# Shaping a nanobody against a restriction modification specificity protein

The target is a bacterial Type I restriction modification DNA specificity domain-containing protein.

Target sequence: MEEWKEYKLGEVVNILDFKRIPLSLAERNTRKGSFPYYGAQGIIDYIDDYIFDGTYLLIAEDGENLKSKKQNIAQLAHGKYWVNNHAHIVESNGIADIRYLCYILNNKDLSGYITGSAQPKLNQANLSAISIVLPSLNLQKQIADFISLFDNKIELNKQINDNLKTFN

Starting nanobody, numbered sequentially along the chain: QWQLVESGGGLVQAGGSLRLSCTASGFTFDIAVVGWYRQTAGNEREWVAFIVPGLPPIYADSVKGRFTISRDNAKNTVYLQMNSLKPEDTAVYYCAALGLHGGPPQSYWGQGTPVTVSS

Here is the predicted structure of the unmutated complex.
Amino acid sequence: MEEWKEYKLGEVVNILDFKRIPLSLAERNTRKGSFPYYGAQGIIDYIDDYIFDGTYLLIAEDGENLKSKKQNIAQLAHGKYWVNNHAHIVESNGIADIRYLCYILNNKDLSGYITGSAQPKLNQANLSAISIVLPSLNLQKQIADFISLFDNKIELNKQINDNLKTFN
Amino acid sequence: QWQLVESGGGLVQAGGSLRLSCTASGFTFDIAVVGWYRQTAGNEREWVAFIVPGLPPIYADSVKGRFTISRDNAKNTVYLQMNSLKPEDTAVYYCAALGLHGGPPQSYWGQGTPVTVSS
């Protein structure tokens, strides 16, 4: 009944890398603020402006972590933020759920798409060529919701405990 | 009634091993996700391991290299082999599944099996 189909990542996302603007440390030091500034592995600074507003999938473009995988290579960013040239930024084109893609990219062997020995790189062409297998969009969303369920339960229990502390 | 039933929990010394089992009863279905989560003494819940079609098994960082999830379709059973156990692995372990029945996916939740790892 449920059909799992093979896609290339480029068939299921729009790559927004053309909107990225890297800032040097010197530039960022004159522009400190409250908006996250993302690099390859997450937030590396906070600055006074943003380029992106919304939920997008960030994927490391370079760095040793692409080979070591000591940290996730993909993450979701929410709200208003800036992204440098060390992270790809993508949105879904309607075929895939970006939370589900995040799980796939963090758990799939990507070694065949990564180039360079001293400076590992997942360039835009190789990113687009990543082979993935997806069920229907609805099932992708339900798998992602299922996996995410416990964060809500943990947060509710935490709020109850904090209220008791307040009354003490 | 359709149920997931866990077994294999108990008391074990640090460094020891346990094998948990989760058996589905009263139904057959295609499974989109099956896995284990645990609730620790602090009432925090965390996913431990999953099987998702098309991917290698997925593990929480805290258990990678020590725990192995596997499935025996002939027995409708999912296993969690837990090696090199630590006191921080003490929790109630639950299995859970997202099952397909030709209609909307449905979730199934076990009742839990306690695991205590003594130092």

Every structure and binding outcome here comes from prediction, not from measurement.

## The CDR loops and their target partners

Q: Trial 1 makes Pro53Leu in the binder's CDR2, where proline rests against target Trp4. What follows?

A: Predicted binding is about the same, so the starting design remains the running best. The pose shifts, but leucine also meets Trp4, suggesting that either nonpolar side chain can serve.

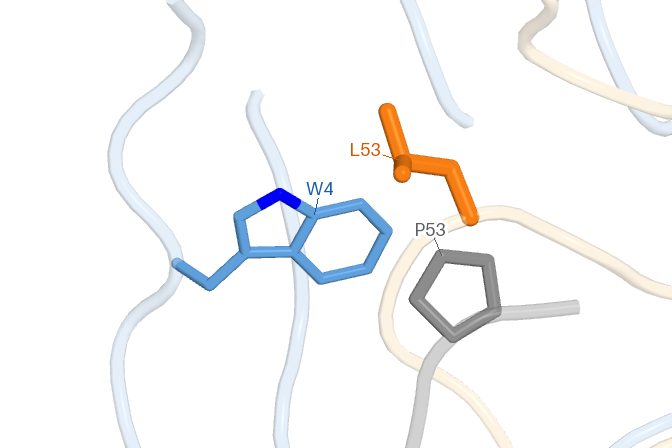
Pro53Leu beside target Trp4, with the old side chain gray, the new one orange and the target blue. Here and below, any dashes link polar atoms that lie close in one sampled model; the text follows the consensus of the predictions, so the two can differ.

Q: Trial 2 combines Ala32Tyr in CDR1 with Leu98Glu in CDR3. The alanine touches target Leu139 and Ile143, and the leucine touches target Gln142, Ile143 and Phe146. How does the pair fare?

A: It is expected to give a much weaker binder and is dropped. No reliable pose emerges, so the new contacts are unknown. Burying a charge among hydrophobic residues is a plausible cost, though the bulky tyrosine could also interfere.

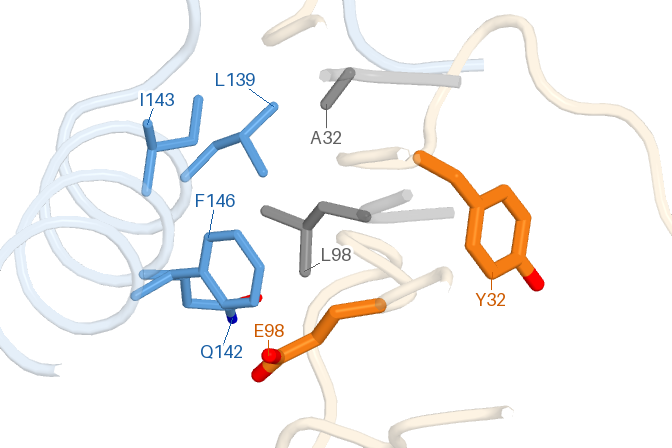
Leu98Glu and Ala32Tyr with target Leu139, Gln142, Ile143 and Phe146.

Q: Trial 3 pairs Leu55Val in CDR2 with Pro105Tyr in CDR3. The old residues contact target Ile104 and Gln142, respectively. What is the effect?

A: This design is expected to be a stronger binder and becomes the running best. Both positions keep their partners. The pose shifts, and binder Tyr37 gains hydrogen bonds to the target backbone at Phe146 and Ile147, while binder Ala32 loses its contacts. The new seating may explain the gain, but neither mutation can be credited alone.

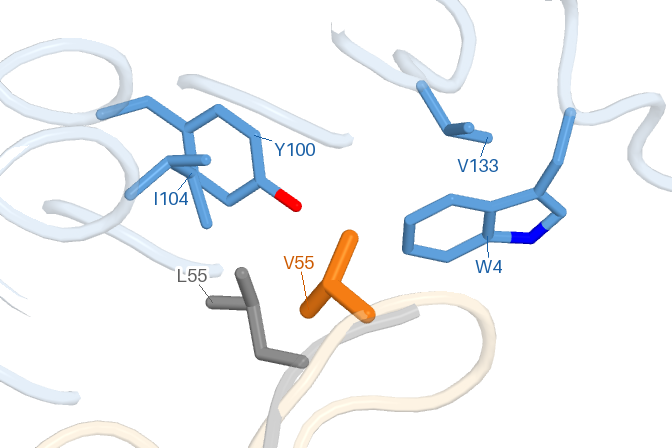
Leu55Val with target Trp4, Tyr100, Ile104 and Val133.

Q: Trial 4 makes Val34Ile in CDR1 and Tyr105Phe. The valine has no lasting target contact, while the tyrosine lies against target Gln142. What happens?

A: A weaker binder is expected, and neither mutation is kept. Binder Ile34 stays out of contact, Phe105 moves to target Leu139, and the shifted pose loses the hydrogen bonds from binder Tyr37. Either the missing hydroxyl or extra bulk at position 34 could be responsible.

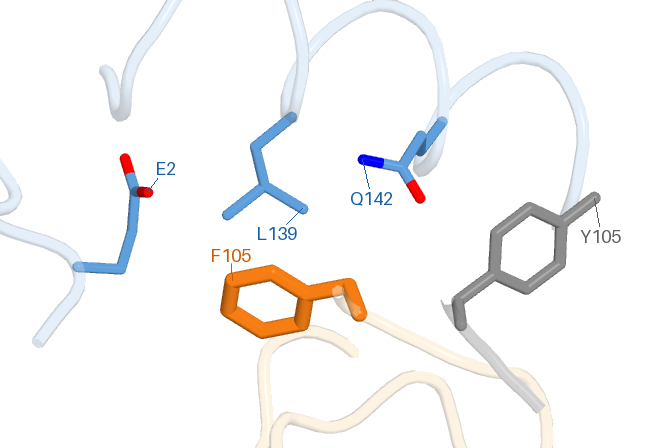
Tyr105Phe with target Glu2, Leu139 and Gln142.

Q: Trial 5 makes Gly54Val in CDR2, where glycine only grazes target Trp4 and Val133. What does a side chain do here?

A: The result is expected to be a stronger binder and is the new running best. Valine settles against both residues, probably covering nonpolar surface that glycine leaves open. Binder Trp47, Phe50 and Ala96 also gain contacts with target Phe150. Binder Tyr37 loses its hydrogen bonds, so these appear dispensable.

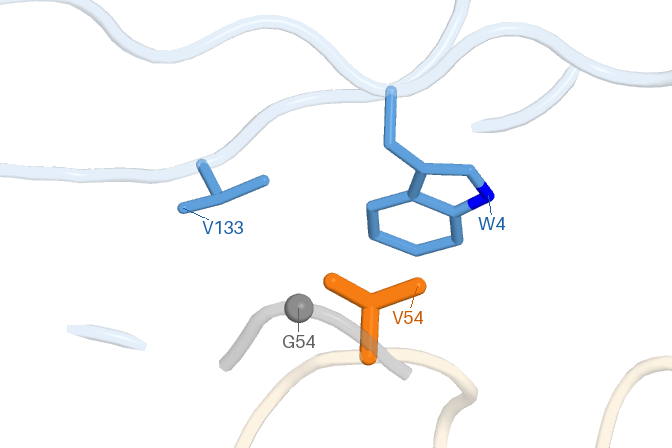
Gly54Val with target Trp4 and Val133.

## The rim of the interface

Q: Trial 6 makes Pro104Lys in CDR3, where proline has no consistent target contact. Does it matter?

A: The design is expected to be a weaker binder and is set aside. Lysine finds no steady partner either. Some contacts form elsewhere, but binder Phe50 leaves target Phe150, and binder Asp61 leaves target Gln71 and Asn72. The effect seems indirect, perhaps through a looser loop.

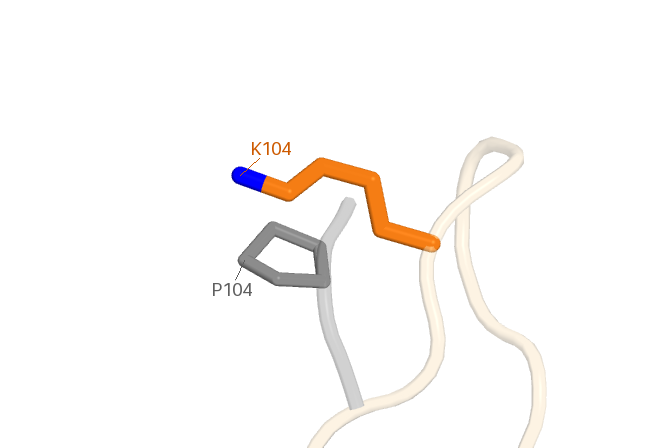
Pro104Lys, with no target residue near enough to draw.

Q: Trial 7 combines Ala32Glu with Pro104Lys. Neither old residue steadily touches the target in the running best. What is the outcome?

A: A stronger binder is expected, and both mutations enter the running best. Binder Glu32 just brushes target Leu139, and Lys104 still has no partner. Since Pro104Lys alone is unfavorable, the gain points to Ala32Glu, at least alongside that lysine. The contacts do not explain why.

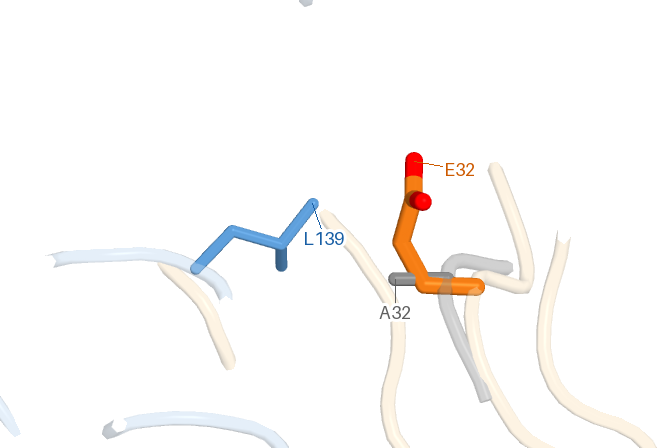
Ala32Glu with target Leu139.

## Around target Ile143 and Phe146

Q: Trial 8 makes Gln106Tyr and Ser107Pro in CDR3. The glutamine skims target Thr166, and the serine sits against target Phe146. How does this compare?

A: It is expected to be a weaker binder, so the running best stands. Binder Tyr106 has no stable contact, while Pro107 stays on target Phe146. The backbone hydrogen bond between binder Trp47 and target Phe150 disappears. Proline's restricted backbone may disturb the fit, but this trial cannot separate the mutations.

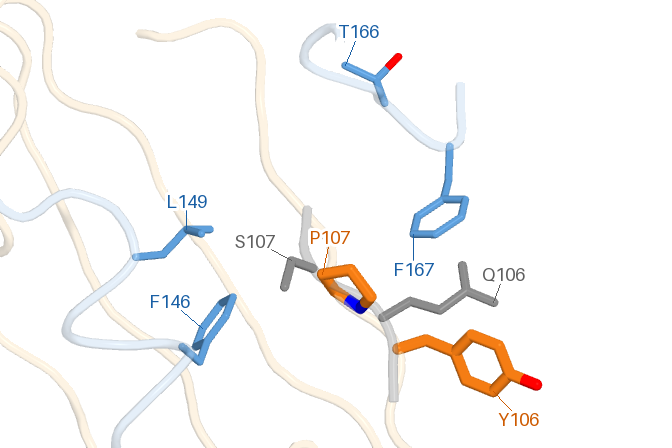
Ser107Pro and Gln106Tyr with target Phe146, Leu149, Thr166 and Phe167.

Q: Trial 9 pairs Val52Ile in CDR2 with Ser107Pro. The valine lightly touches target Trp4, Tyr100 and Ile143, and the serine meets target Phe146. What results?

A: This pair is also expected to give a weaker binder and is dropped. Binder Ile52 presses against target Trp4 and Ile143, and Pro107 keeps its partner, but binder Phe50 loses target Phe150. The proline shared with trial 8 is the natural suspect.

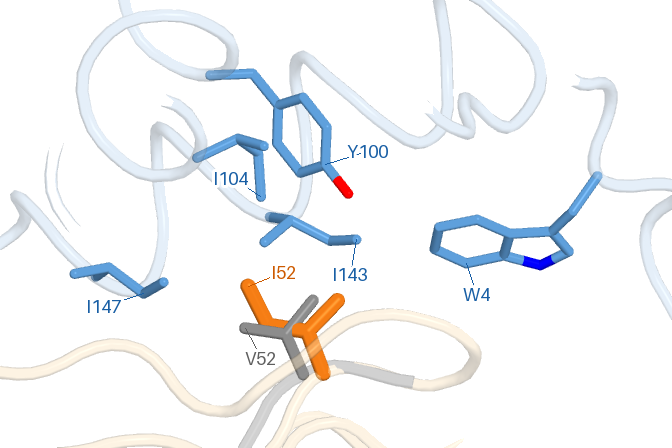
Val52Ile with target Trp4, Tyr100, Ile104, Ile143 and Ile147.

Q: Trial 10 joins Val52Ile and Gln106Tyr. The valine grazes target Trp4, Tyr100 and Ile143, and the glutamine grazes target Thr166. What do they do together?

A: Expected binding is essentially unchanged, and the running best stays. Binder Ile52 contacts target Ile143, and Tyr106 has no steady partner. Binder Glu44 gains a salt bridge to target Lys153, while binder Arg45 loses its backbone hydrogen bond to target Asn152. This neutral result further implicates Ser107Pro in trials 8 and 9.

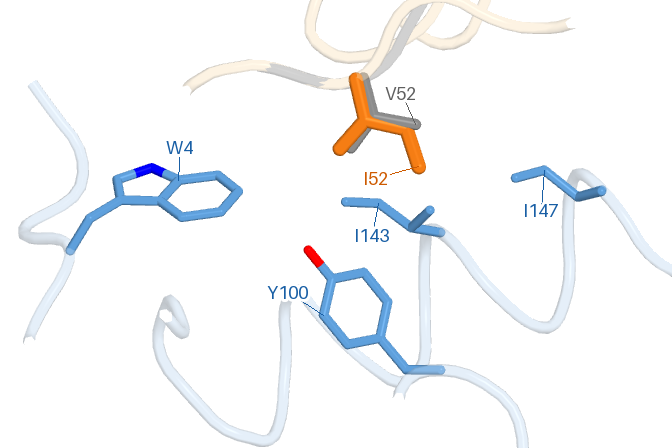
Val52Ile with target Trp4, Tyr100, Ile143 and Ile147.

Q: Trial 11 makes Leu98Ile, where leucine lies across Gln142, Ile143 and Phe146 of a target helix. How does its isomer fare?

A: The design is expected to be a much weaker binder and is discarded. Isoleucine reaches only Phe146, and binder residues 45 to 47 lose their backbone hydrogen bonds to target Phe150 and Asn152. Isoleucine branches closer to the backbone, so shape probably matters here as well as hydrophobicity.

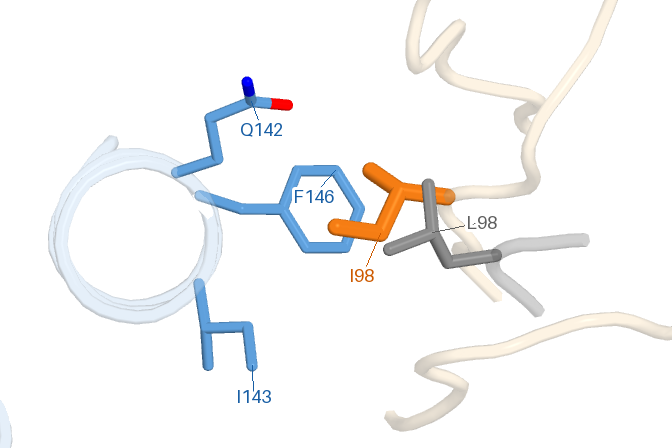
Leu98Ile with target Gln142, Ile143 and Phe146.

## CDR2 and the outer part of CDR3

Q: Trial 12 makes Val52Phe and Tyr105Thr. The valine skims target Trp4, Tyr100 and Ile143, while the tyrosine now covers target Leu139 and Gln142. What changes?

A: A weaker binder is expected, and neither mutation is carried forward. Binder Phe52 meets target Ile143, Thr105 keeps only target Gln142, and binder Val54 loses target Val133. Crowding in CDR2 or reduced coverage of the helix could each contribute.

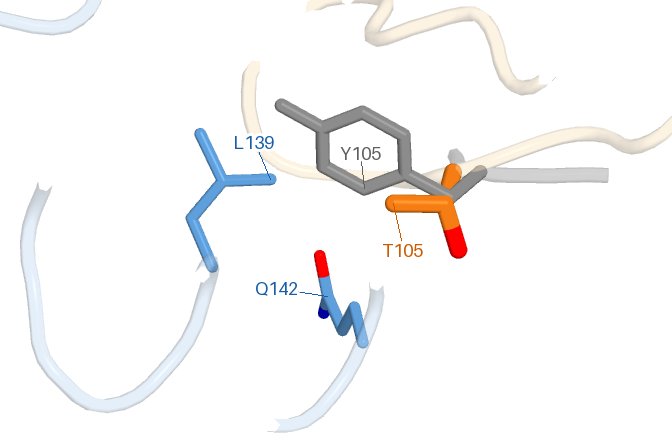
Tyr105Thr with target Leu139 and Gln142.

Q: Trial 13 combines Val54Pro and Lys104Ser. The valine rests on target Trp4 and Val133, and the lysine has no regular partner. What is predicted?

A: This is expected to be a much weaker binder, so the running best holds. Binder Pro54 retains only target Val133, and Ser104 makes no steady contact. The pose shifts, breaking backbone hydrogen bonds from binder Arg45 and Glu46. Proline may distort CDR2, although its effect is not isolated.

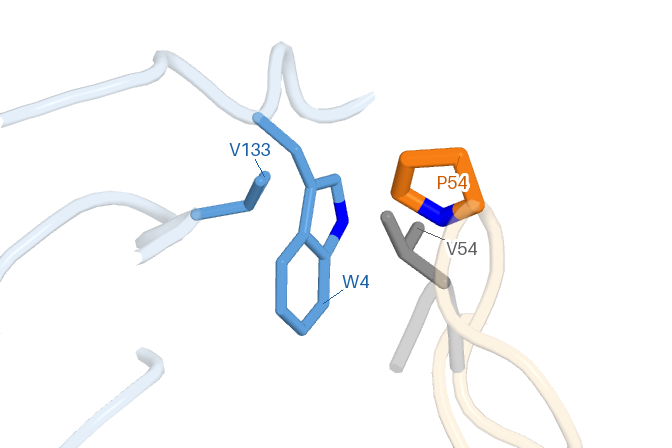
Val54Pro with target Trp4 and Val133.

Q: Trial 14 makes Pro53Ile and Ile58Pro in CDR2. The old proline touches target Trp4, and the old isoleucine touches target Tyr103 and Asn107. What does the exchange do?

A: A much weaker binder is expected, and the pair is dropped. Both positions keep their partners, but the pose moves and binder Arg45 and Glu46 again lose their backbone hydrogen bonds. Since position 53 tolerates leucine in trial 1, the new proline seems the likelier cause.

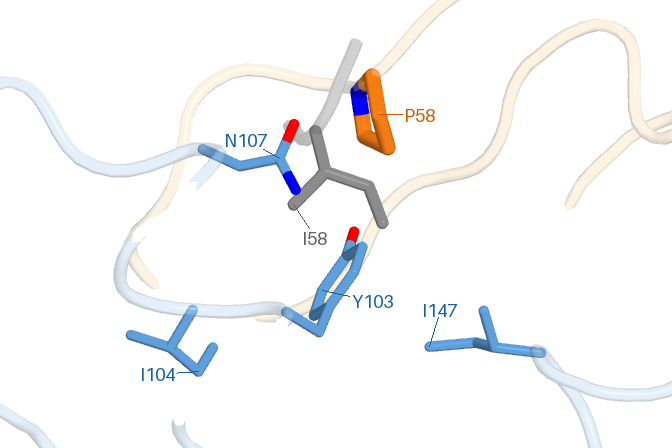
Ile58Pro with target Tyr103, Ile104, Asn107 and Ile147.

Q: Trial 15 makes Val54Gly and Tyr105Phe. The valine contacts target Trp4 and Val133, and the tyrosine contacts target Leu139 and Gln142. How does this design do?

A: It is expected to be a weaker binder and is not kept. Phenylalanine holds both partners, whereas glycine scarcely reaches its own. Trial 5 suggests that losing valine is costly, though the missing hydroxyl may also count.

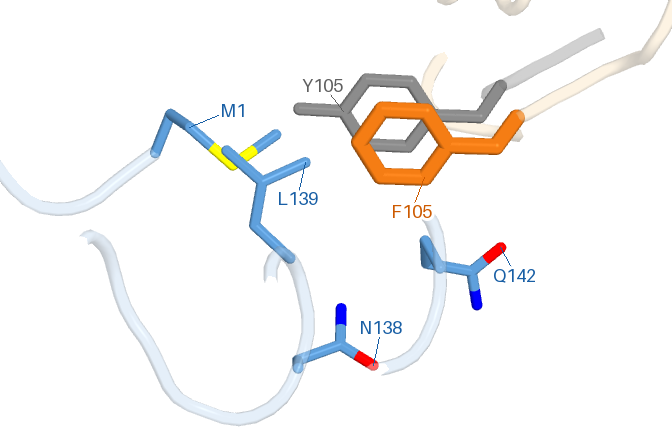
Tyr105Phe with target Met1, Asn138, Leu139 and Gln142.

## The whole interface

The overall best design comes from trial 7 and carries Ala32Glu, Gly54Val, Leu55Val, Pro104Lys and Pro105Tyr. It is expected to be a much stronger binder than the start, and its interface is predicted with confidence.

Final sequence: QWQLVESGGGLVQAGGSLRLSCTASGFTFDIEVVGWYRQTAGNEREWVAFIVPVVPPIYADSVKGRFTISRDNAKNTVYLQMNSLKPEDTAVYYCAALGLHGGKYQSYWGQGTPVTVSS

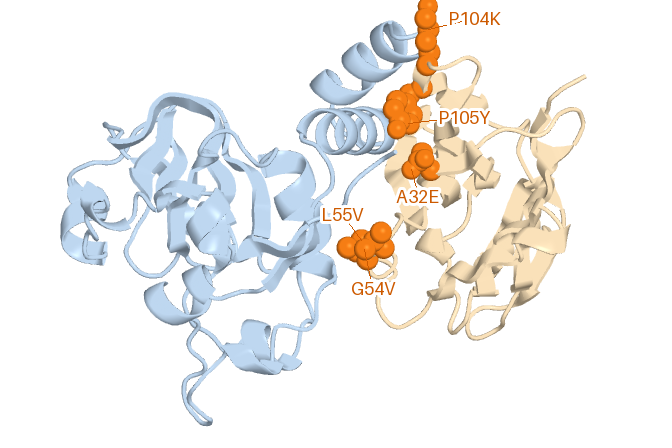
The final complex, with the target pale blue, the binder pale orange and side chains that differ from the start as orange spheres.

The predictions favor a largely hydrophobic surface over target Ile143, Phe146, Ile147 and Phe150, supplied by binder Val33, Tyr37, Trp47, Phe50, Ala96 and Leu98. Beside it, framework residues 45 to 47 form backbone hydrogen bonds with target Phe150 and Asn152, while binder Asp61 and Lys64 hydrogen-bond to target Asn72.

In the binder's loops, they favor leucine at 98 and a compact hydrophobic side chain, valine, at 54 against target Trp4 and Val133. Tyrosine at 105 and glutamate at 32 are also favored, on evidence from paired mutations. They disfavor isoleucine at 98 and glycine at 54 and, less certainly, a charge at 98 or new prolines at 54, 58 and 107.